Biochemist: The target is an archaeal transcriptional regulator of the AsnC family, possibly a single domain of it: MRALCLITVKPGKVDTVVQILKKKRKIVKQVMVVTGRADISVLLQGGIDDINNMVIDFKKIKDIVTTETLIEVEVNLGW

The starting minibinder has 77 residues: GIEYSIRLFLDARGTPWLAVFIDEDGEEEALGPVEYDPESPRDRRLLREIREALERNPDDADAARAEVSRLIARAQQ

The predicted pose of the binder on its target:
Amino acid sequence: MRALCLITVKPGKVDTVVQILKKKRKIVKQVMVVTGRADISVLLQGGIDDINNMVIDFKKIKDIVTTETLIEVEVNLGW
Amino acid sequence: GIEYSIRLFLDARGTPWLAVFIDEDGEEEALGPVEYDPESPRDRRLLREIREALERNPDDADAARAEVSRLIARAQQ
């Protein structure tokens, strides 16, 4: 299953947090700087327990303020 | 080759979000995500515009990325 973890960080800390997230490996497939309500989006691919454990690990990172996890559903939207 | 998909995600409140995936030779990238309300004409237009941008660029992932990223950024203003 796939998830997108939306992350907000302390001001000026996006690059610092991106580097930390990229070092996680394993189920972390992409780390991307985004716009809107969040600063970073992390693509996770694994089982639900692995995803939950990774998000718990993210919350331990000092400069992360919030996380919000989006879980993929099987819906055909075209393409 | 290049493959595109538009996928739906749910947050903890059950709110839908869209993300656009570009897979180029096994390297997958997600664009967005952006909140999506199927009852919103504005959000339905955004989805239509995203589909059209992908259709215009079947063999040019950089162009597709640029167009889709612009559409998503505009929707988040």
């Amino acid at each position: 299953m796939r998830a997108l973890c939306l992350i907000t960080v302390k001001p000026g800390k996006v690059d610092t947090v991106v580097q930390i997230l990229k070092k996680k490996r394993k189920i972390v497939k992409q780390v991307m700087v985004v716009t809107g309500r969040a600063d970073i989006s992390v693509l996770l691919q694994g089982g639900i327990d692995d995803i939950n454990n990774m998000v718990i690990d993210f919350k331990k990172i000092k400069d992360i303020v919030t996380t919000e996890t989006l879980i993929e559903v099987e819906v055909n939207l075209g393409w | 080759g290049i493959e595109y998909s538009i996928r739906l995600f749910l947050d903890a409140r059950g709110t839908p979000w869209l993300a656009v995936f570009i897979d180029e030779d096994g390297e997958e990238e997600a664009l967005g995500p952006v909140e999506y309300d199927p009852e919103s004409p504005r959000d339905r237009r955004l989805l239509r515009e995203i589909r059209e941008a992908l259709e215009r660029n079947p063999d040019d992932a950089d162009a597709a990325r640029a167009e889709v990223s612009r559409l998503i950024a505009r929707a988040q203003q």

Where does it sit?

Structural biologist: Every structure and effect here is predicted, and none is measured. The binder's first strand pairs with the backbone of target I71 and V73. Its sheet covers a hydrophobic patch of target L4, L6, L43 and L70, bordered by R2 and E72, while its first helix meets the target's tail at L77 and W79.

Biochemist: Would R7F/F21L/Q76Y hurt the binder's grip?

Structural biologist: Yes, predicted binding weakens greatly. Binder position 7 loses its salt bridge to target E72, the smaller L21 no longer reaches target L43, and Y76 gives up hydrogen bonding to target T35.

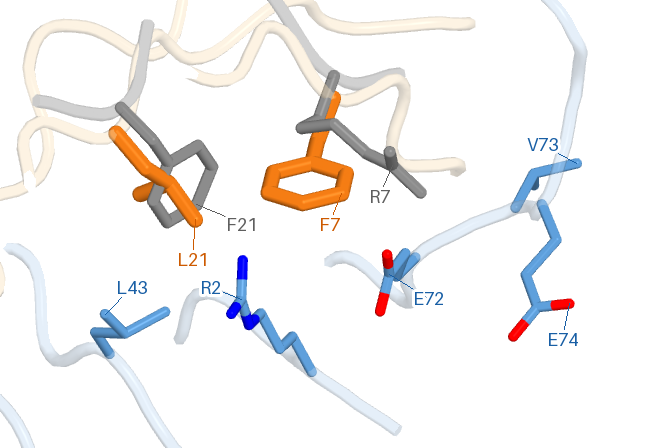
R7F/F21L near target R2, L43 and E72, with old side chains gray, new ones orange and target residues blue. The close-ups each come from a single predicted structure, whose polar contacts are dashed; the text follows the consensus of the predictions, so the two can differ.

Biochemist: Does F21M/R51K/E55R improve affinity?

Structural biologist: Yes, predicted affinity improves, and this mutant becomes the parent sequence. Binder M21 keeps contact with target L43. K51 retains the hydrogen bond to target L77's backbone and joins R55 against target W79, which gains a backbone hydrogen bond from binder Y4. A better-held tail may explain the gain, though no replacement is isolated.

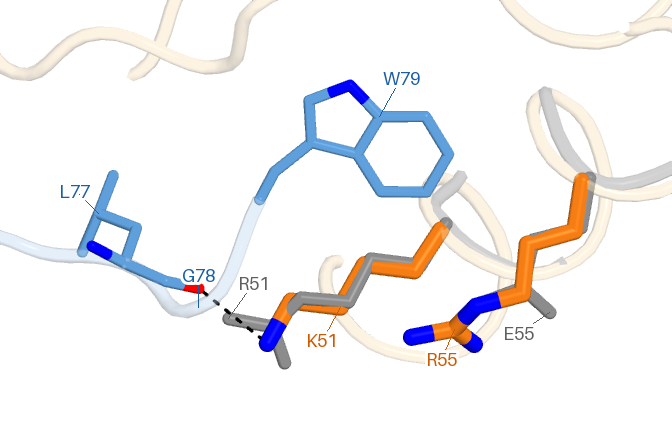
R51K/E55R beside target L77, G78 and W79.

Biochemist: How would L8F/L10E/Q76V fare against the parent sequence?

Structural biologist: Likely worse. Strand pairing persists, but binder F8 shifts its packing from target V73 toward L77, and V76 cannot hydrogen-bond to target T35. Binder Y4 and K51 also lose their hydrogen bonds to the tail.

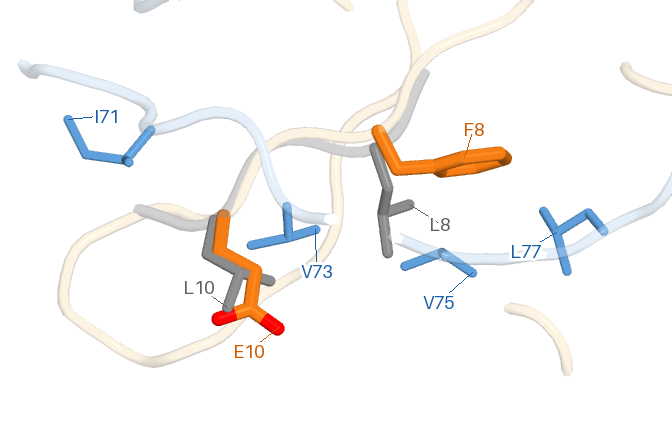
L8F/L10E beside target I71, V73, V75 and L77.

Biochemist: Does binding survive D11Y/W17N/R55F intact?

Structural biologist: No, it is predicted to weaken sharply, and no reliable arrangement emerges. Binder W17 normally rests on target L6, R37 and L70, so losing that broad ring is one plausible cause.

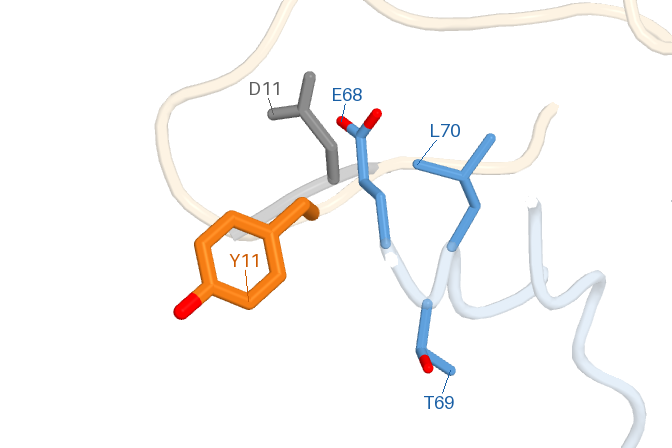
D11Y near target E68, T69 and L70.

Biochemist: Would F9N/L10I/E29Q loosen the grip?

Structural biologist: Yes, severely, in the prediction. Binder I10 keeps the old contacts and Q29 leans on target Q30. N9 gains a hydrogen bond to target E72's backbone but abandons target R2, A3, L4 and L70, probably a poor exchange for aromatic packing.

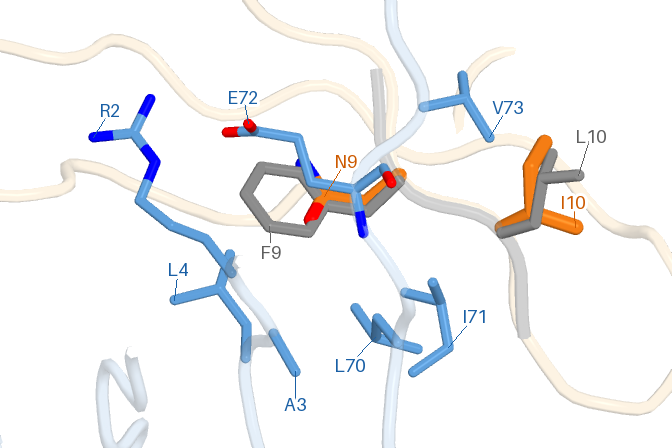
F9N/L10I among target L4, L70, E72 and V73.

Biochemist: Is affinity better with I6L/L8K/F9M?

Structural biologist: No, computed affinity drops steeply, although binder L6 adds backbone pairing with target L77. K8 loses target V75 and brings charge among hydrophobic residues, while M9 loses target R2. Either might be costly.

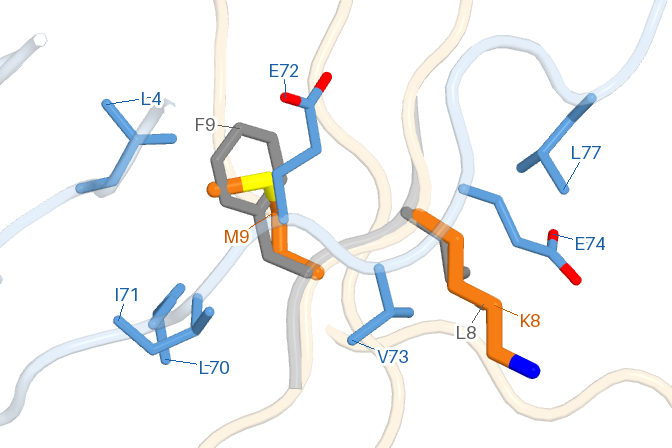
F9M/L8K near target L4, L70, V73 and E74.

Biochemist: Were the binder to carry Y4R/A19M/L54I, how would it compare?

Structural biologist: Likely far worse. Binder M19 reaches target L4, M32 and L43, but binder P33 comes off target L6 and L70, suggesting crowding. Target W79 also loses its hydrogen bond from binder position 4 and its contact with binder K51.

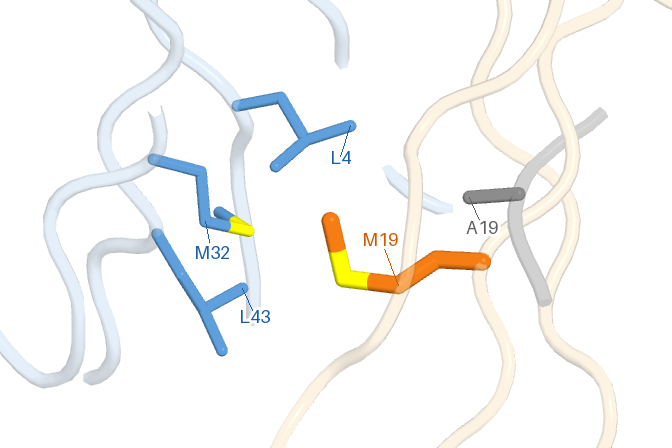
A19M facing target L4, M32 and L43.

Biochemist: Does binding withstand F9N/L18Y/P33I?

Structural biologist: No, it is expected to weaken. Binder Y18 reaches target L77 and strand pairing extends. However, N9 loses target R2, A3 and L4, and I33 loses target L70. Extra pairing apparently cannot offset thinner cover over the patch.

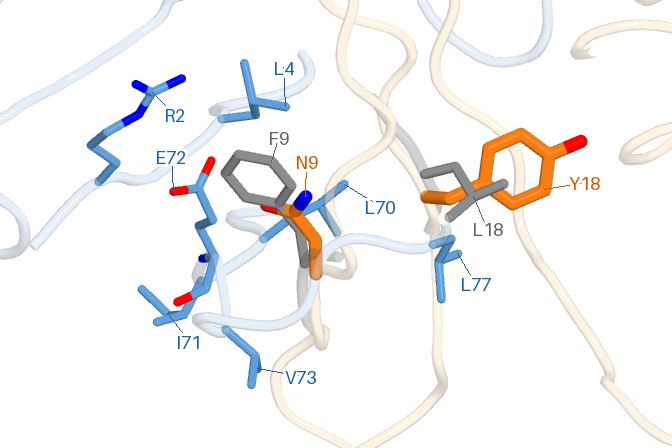
F9N/L18Y near target L4, L70, E72 and L77.

Biochemist: Would S5Q/I6M/Q76E hurt binding?

Structural biologist: No, predicted binding holds about steady. Binder Q5 adds a hydrogen bond to target R2, M6 still lies against target L77 and W79, and E76 bonds to target T35's side chain, though no longer its backbone.

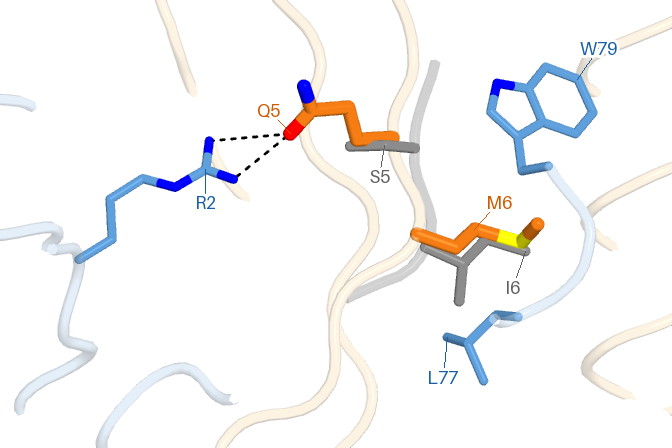
I6M/S5Q beside target R2, L77 and W79.

Biochemist: Does L8A/L10F/M21D raise affinity?

Structural biologist: No, modelled affinity falls a long way. Binder A8 loses side-chain packing on target V73 and V75, although F10 touches both. D21 trades target L43 for a salt bridge with target R2, which may not repay the lost hydrophobic contact.

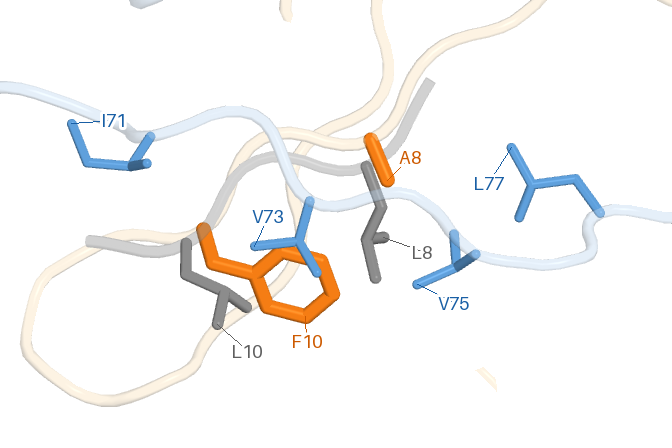
L10F/L8A along target I71, V73, V75 and L77.

Biochemist: How would the I2P/Y4M/E28L mutant fare?

Structural biologist: Likely on par with the parent sequence. Binder position 2 makes no lasting contact either way, M4 lets go of target W79, and L28 forfeits the salt bridge to target R2. Those interactions seem dispensable in this combination.

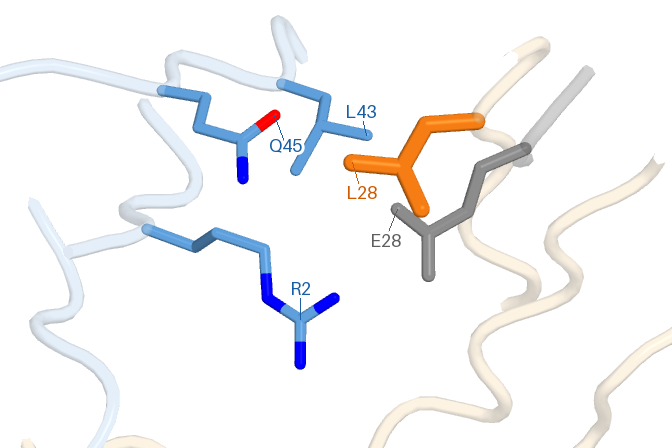
E28L near target R2, L43 and Q45.

Biochemist: Does binding stay intact with R7E/M21L/K51R?

Structural biologist: No, the prediction is much weaker binding. Binder E7 pairs with target R2 but faces the like charge of target E72, so repulsion probably just moves. L21 loses target L43, while R51 keeps the tail contacts.

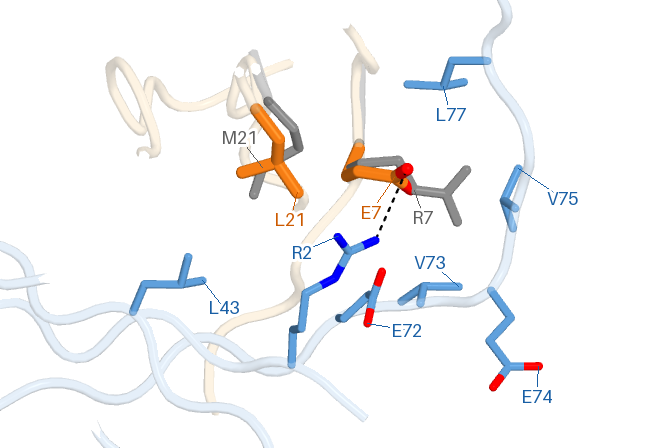
R7E/M21L beside target R2, L43 and E72.

Biochemist: Would L18K/A30I/G32W weaken the grip?

Structural biologist: Yes, a large loss is predicted, with no dependable placement of the binder. Its small A30 touches target L4, and G32 grazes target V34 and S41. Bulkier residues may not fit, but that is conjecture.

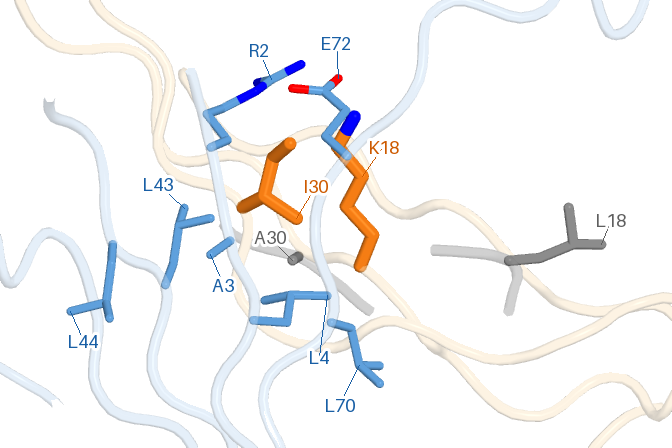
A30I/L18K in an overlay with target R2, L4, L43 and L70.

Biochemist: Does I6L/D11V/E35L strengthen binding?

Structural biologist: No, expected affinity drops heavily, despite removing binder D11's charge from beside target E68. The complex is too uncertain for contacts to explain why.

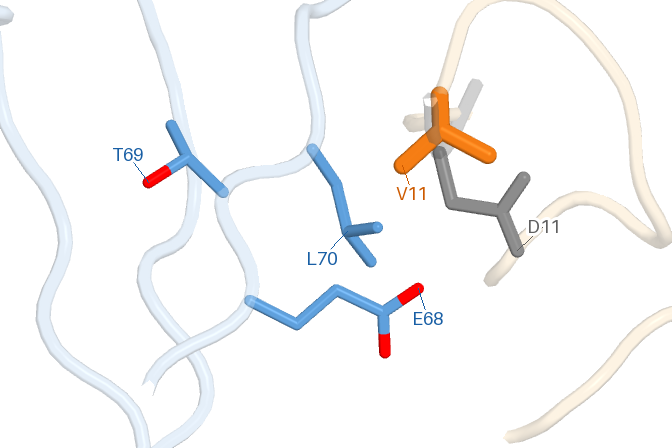
D11V near target E68, T69 and L70.

Biochemist: How would I6L/A30V/E35Y compare with the parent sequence?

Structural biologist: Likely about level. Binder L6 keeps the tail contacts, V30 adds target M32 and L43, and Y35 hydrogen-bonds to target R37. Binder Q76 releases target T35, perhaps cancelling those gains.

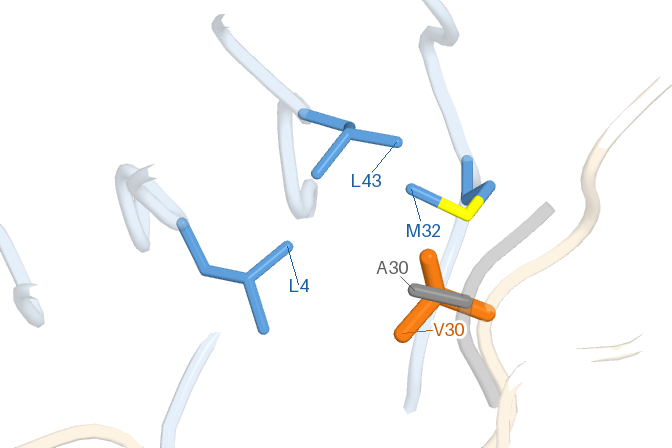
A30V facing target L4, M32 and L43.

Biochemist: Does binding survive E29D/G32N/K51M?

Structural biologist: No, it weakens greatly in the prediction, and the binder sits differently. Its D29 and N32 find no stable partners, while M51 leaves target L77 and W79 for target M1 and V73. Which replacement drives the shift is unclear.

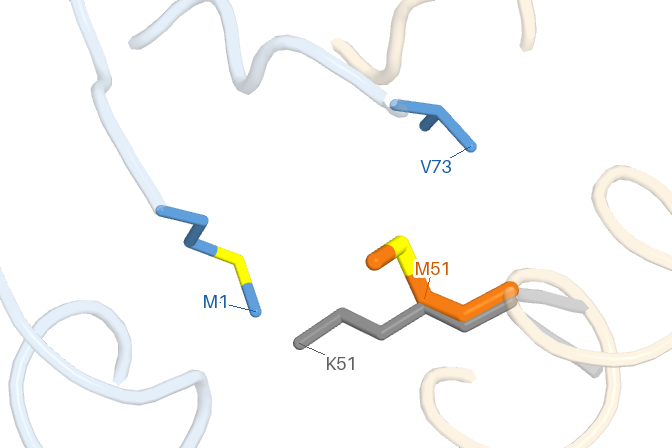
K51M in an overlay with target M1 and V73.

Biochemist: Would G1S/R7S/R70A hurt the grip?

Structural biologist: No, predicted binding improves, making this the parent sequence. Binder S7 hydrogen-bonds to both target R2 and E72, whereas arginine paired with E72 but put positive charge beside R2. Relieving that repulsion is a plausible reason, though binder positions 1 and 70, without steady target contacts, could contribute indirectly.

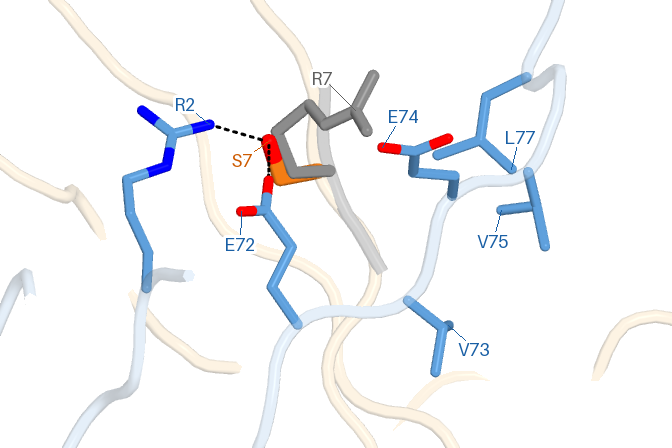
R7S beside target R2 and E72.

Biochemist: Does S7R/L8V/P33D improve affinity?

Structural biologist: No, computed affinity drops sharply despite new salt bridges. Binder R7 again approaches target R2, and D33 leaves target L4, L6 and L70 for M32 and S41. Binder V8 keeps its strand contacts, so renewed repulsion and an uncovered patch seem likelier causes.

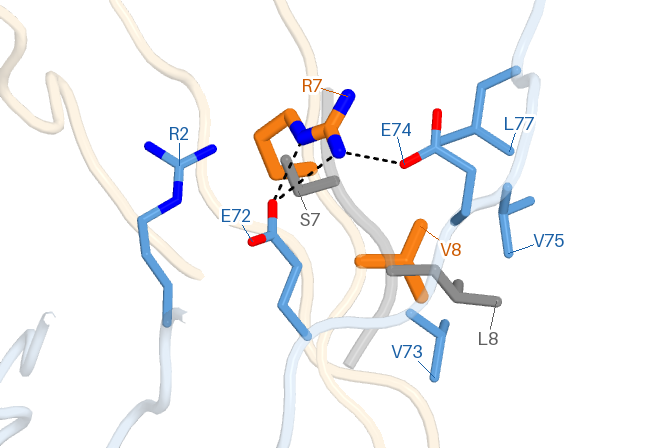
L8V/S7R near target R2, E72, V73 and E74.

Biochemist: Were the binder to carry L8Y/E29R/K51D, how would it fare?

Structural biologist: Likely much worse. Binder Y8 packs against target W79 instead of V73 and V75, R29 only brushes target Q30, and D51 loses the tail. Binder I6 also releases target L77 and W79, suggesting that the tail is displaced.

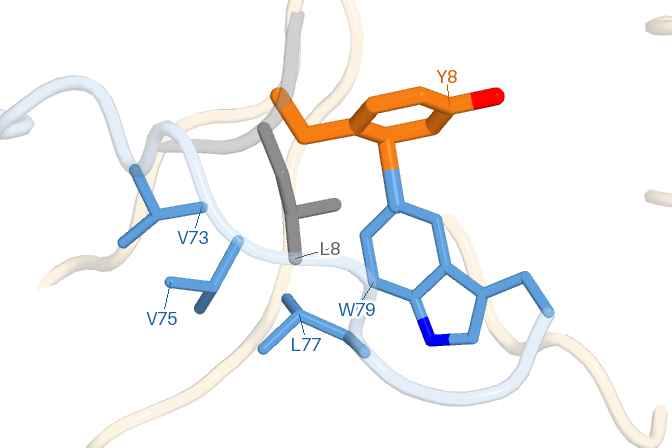
L8Y among target V73, V75, L77 and W79.

Biochemist: Which design comes out best overall?

Structural biologist: The predictions favor the one combining F21M/R51K/E55R with G1S/R7S/R70A: SIEYSISLFLDARGTPWLAVMIDEDGEEEALGPVEYDPESPRDRRLLREIKEALRRNPDDADAARAEVSALIARAQQ

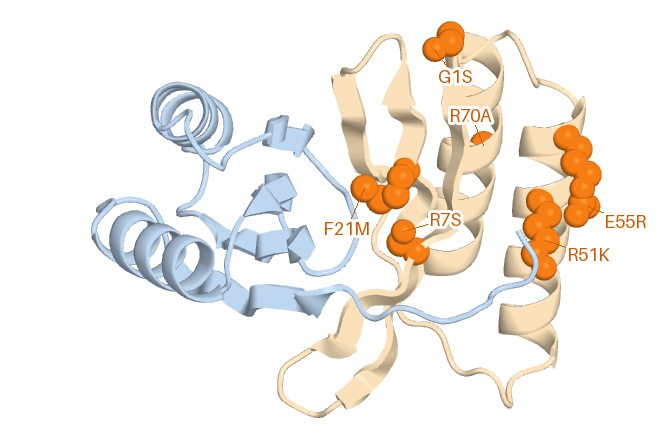
The final complex, with the target pale blue, the binder pale orange and side chains changed from the start as orange spheres.

Biochemist: What does this target want from a binder?

Structural biologist: Replacements come in groups, so individual preferences are inferences. The predictions favor a strand paired with target I71 and V73, carrying leucines at binder positions 8 and 10 and phenylalanine at 9. They favor hydrophobic cover over the target's leucine patch from binder F9, W17, M21 and P33, and a small, neutral hydrogen-bonding residue at binder position 7, between target R2 and E72. The target's tail suits a hydrophobic residue at binder position 6, supported by binder K51, L54 and R55.

They disfavor shrinking binder F9 or W17, putting charge at 8, 21 or 33, and dislodging the tail. Extra salt bridges or backbone pairing do not rescue the mutants that give up central hydrophobic packing.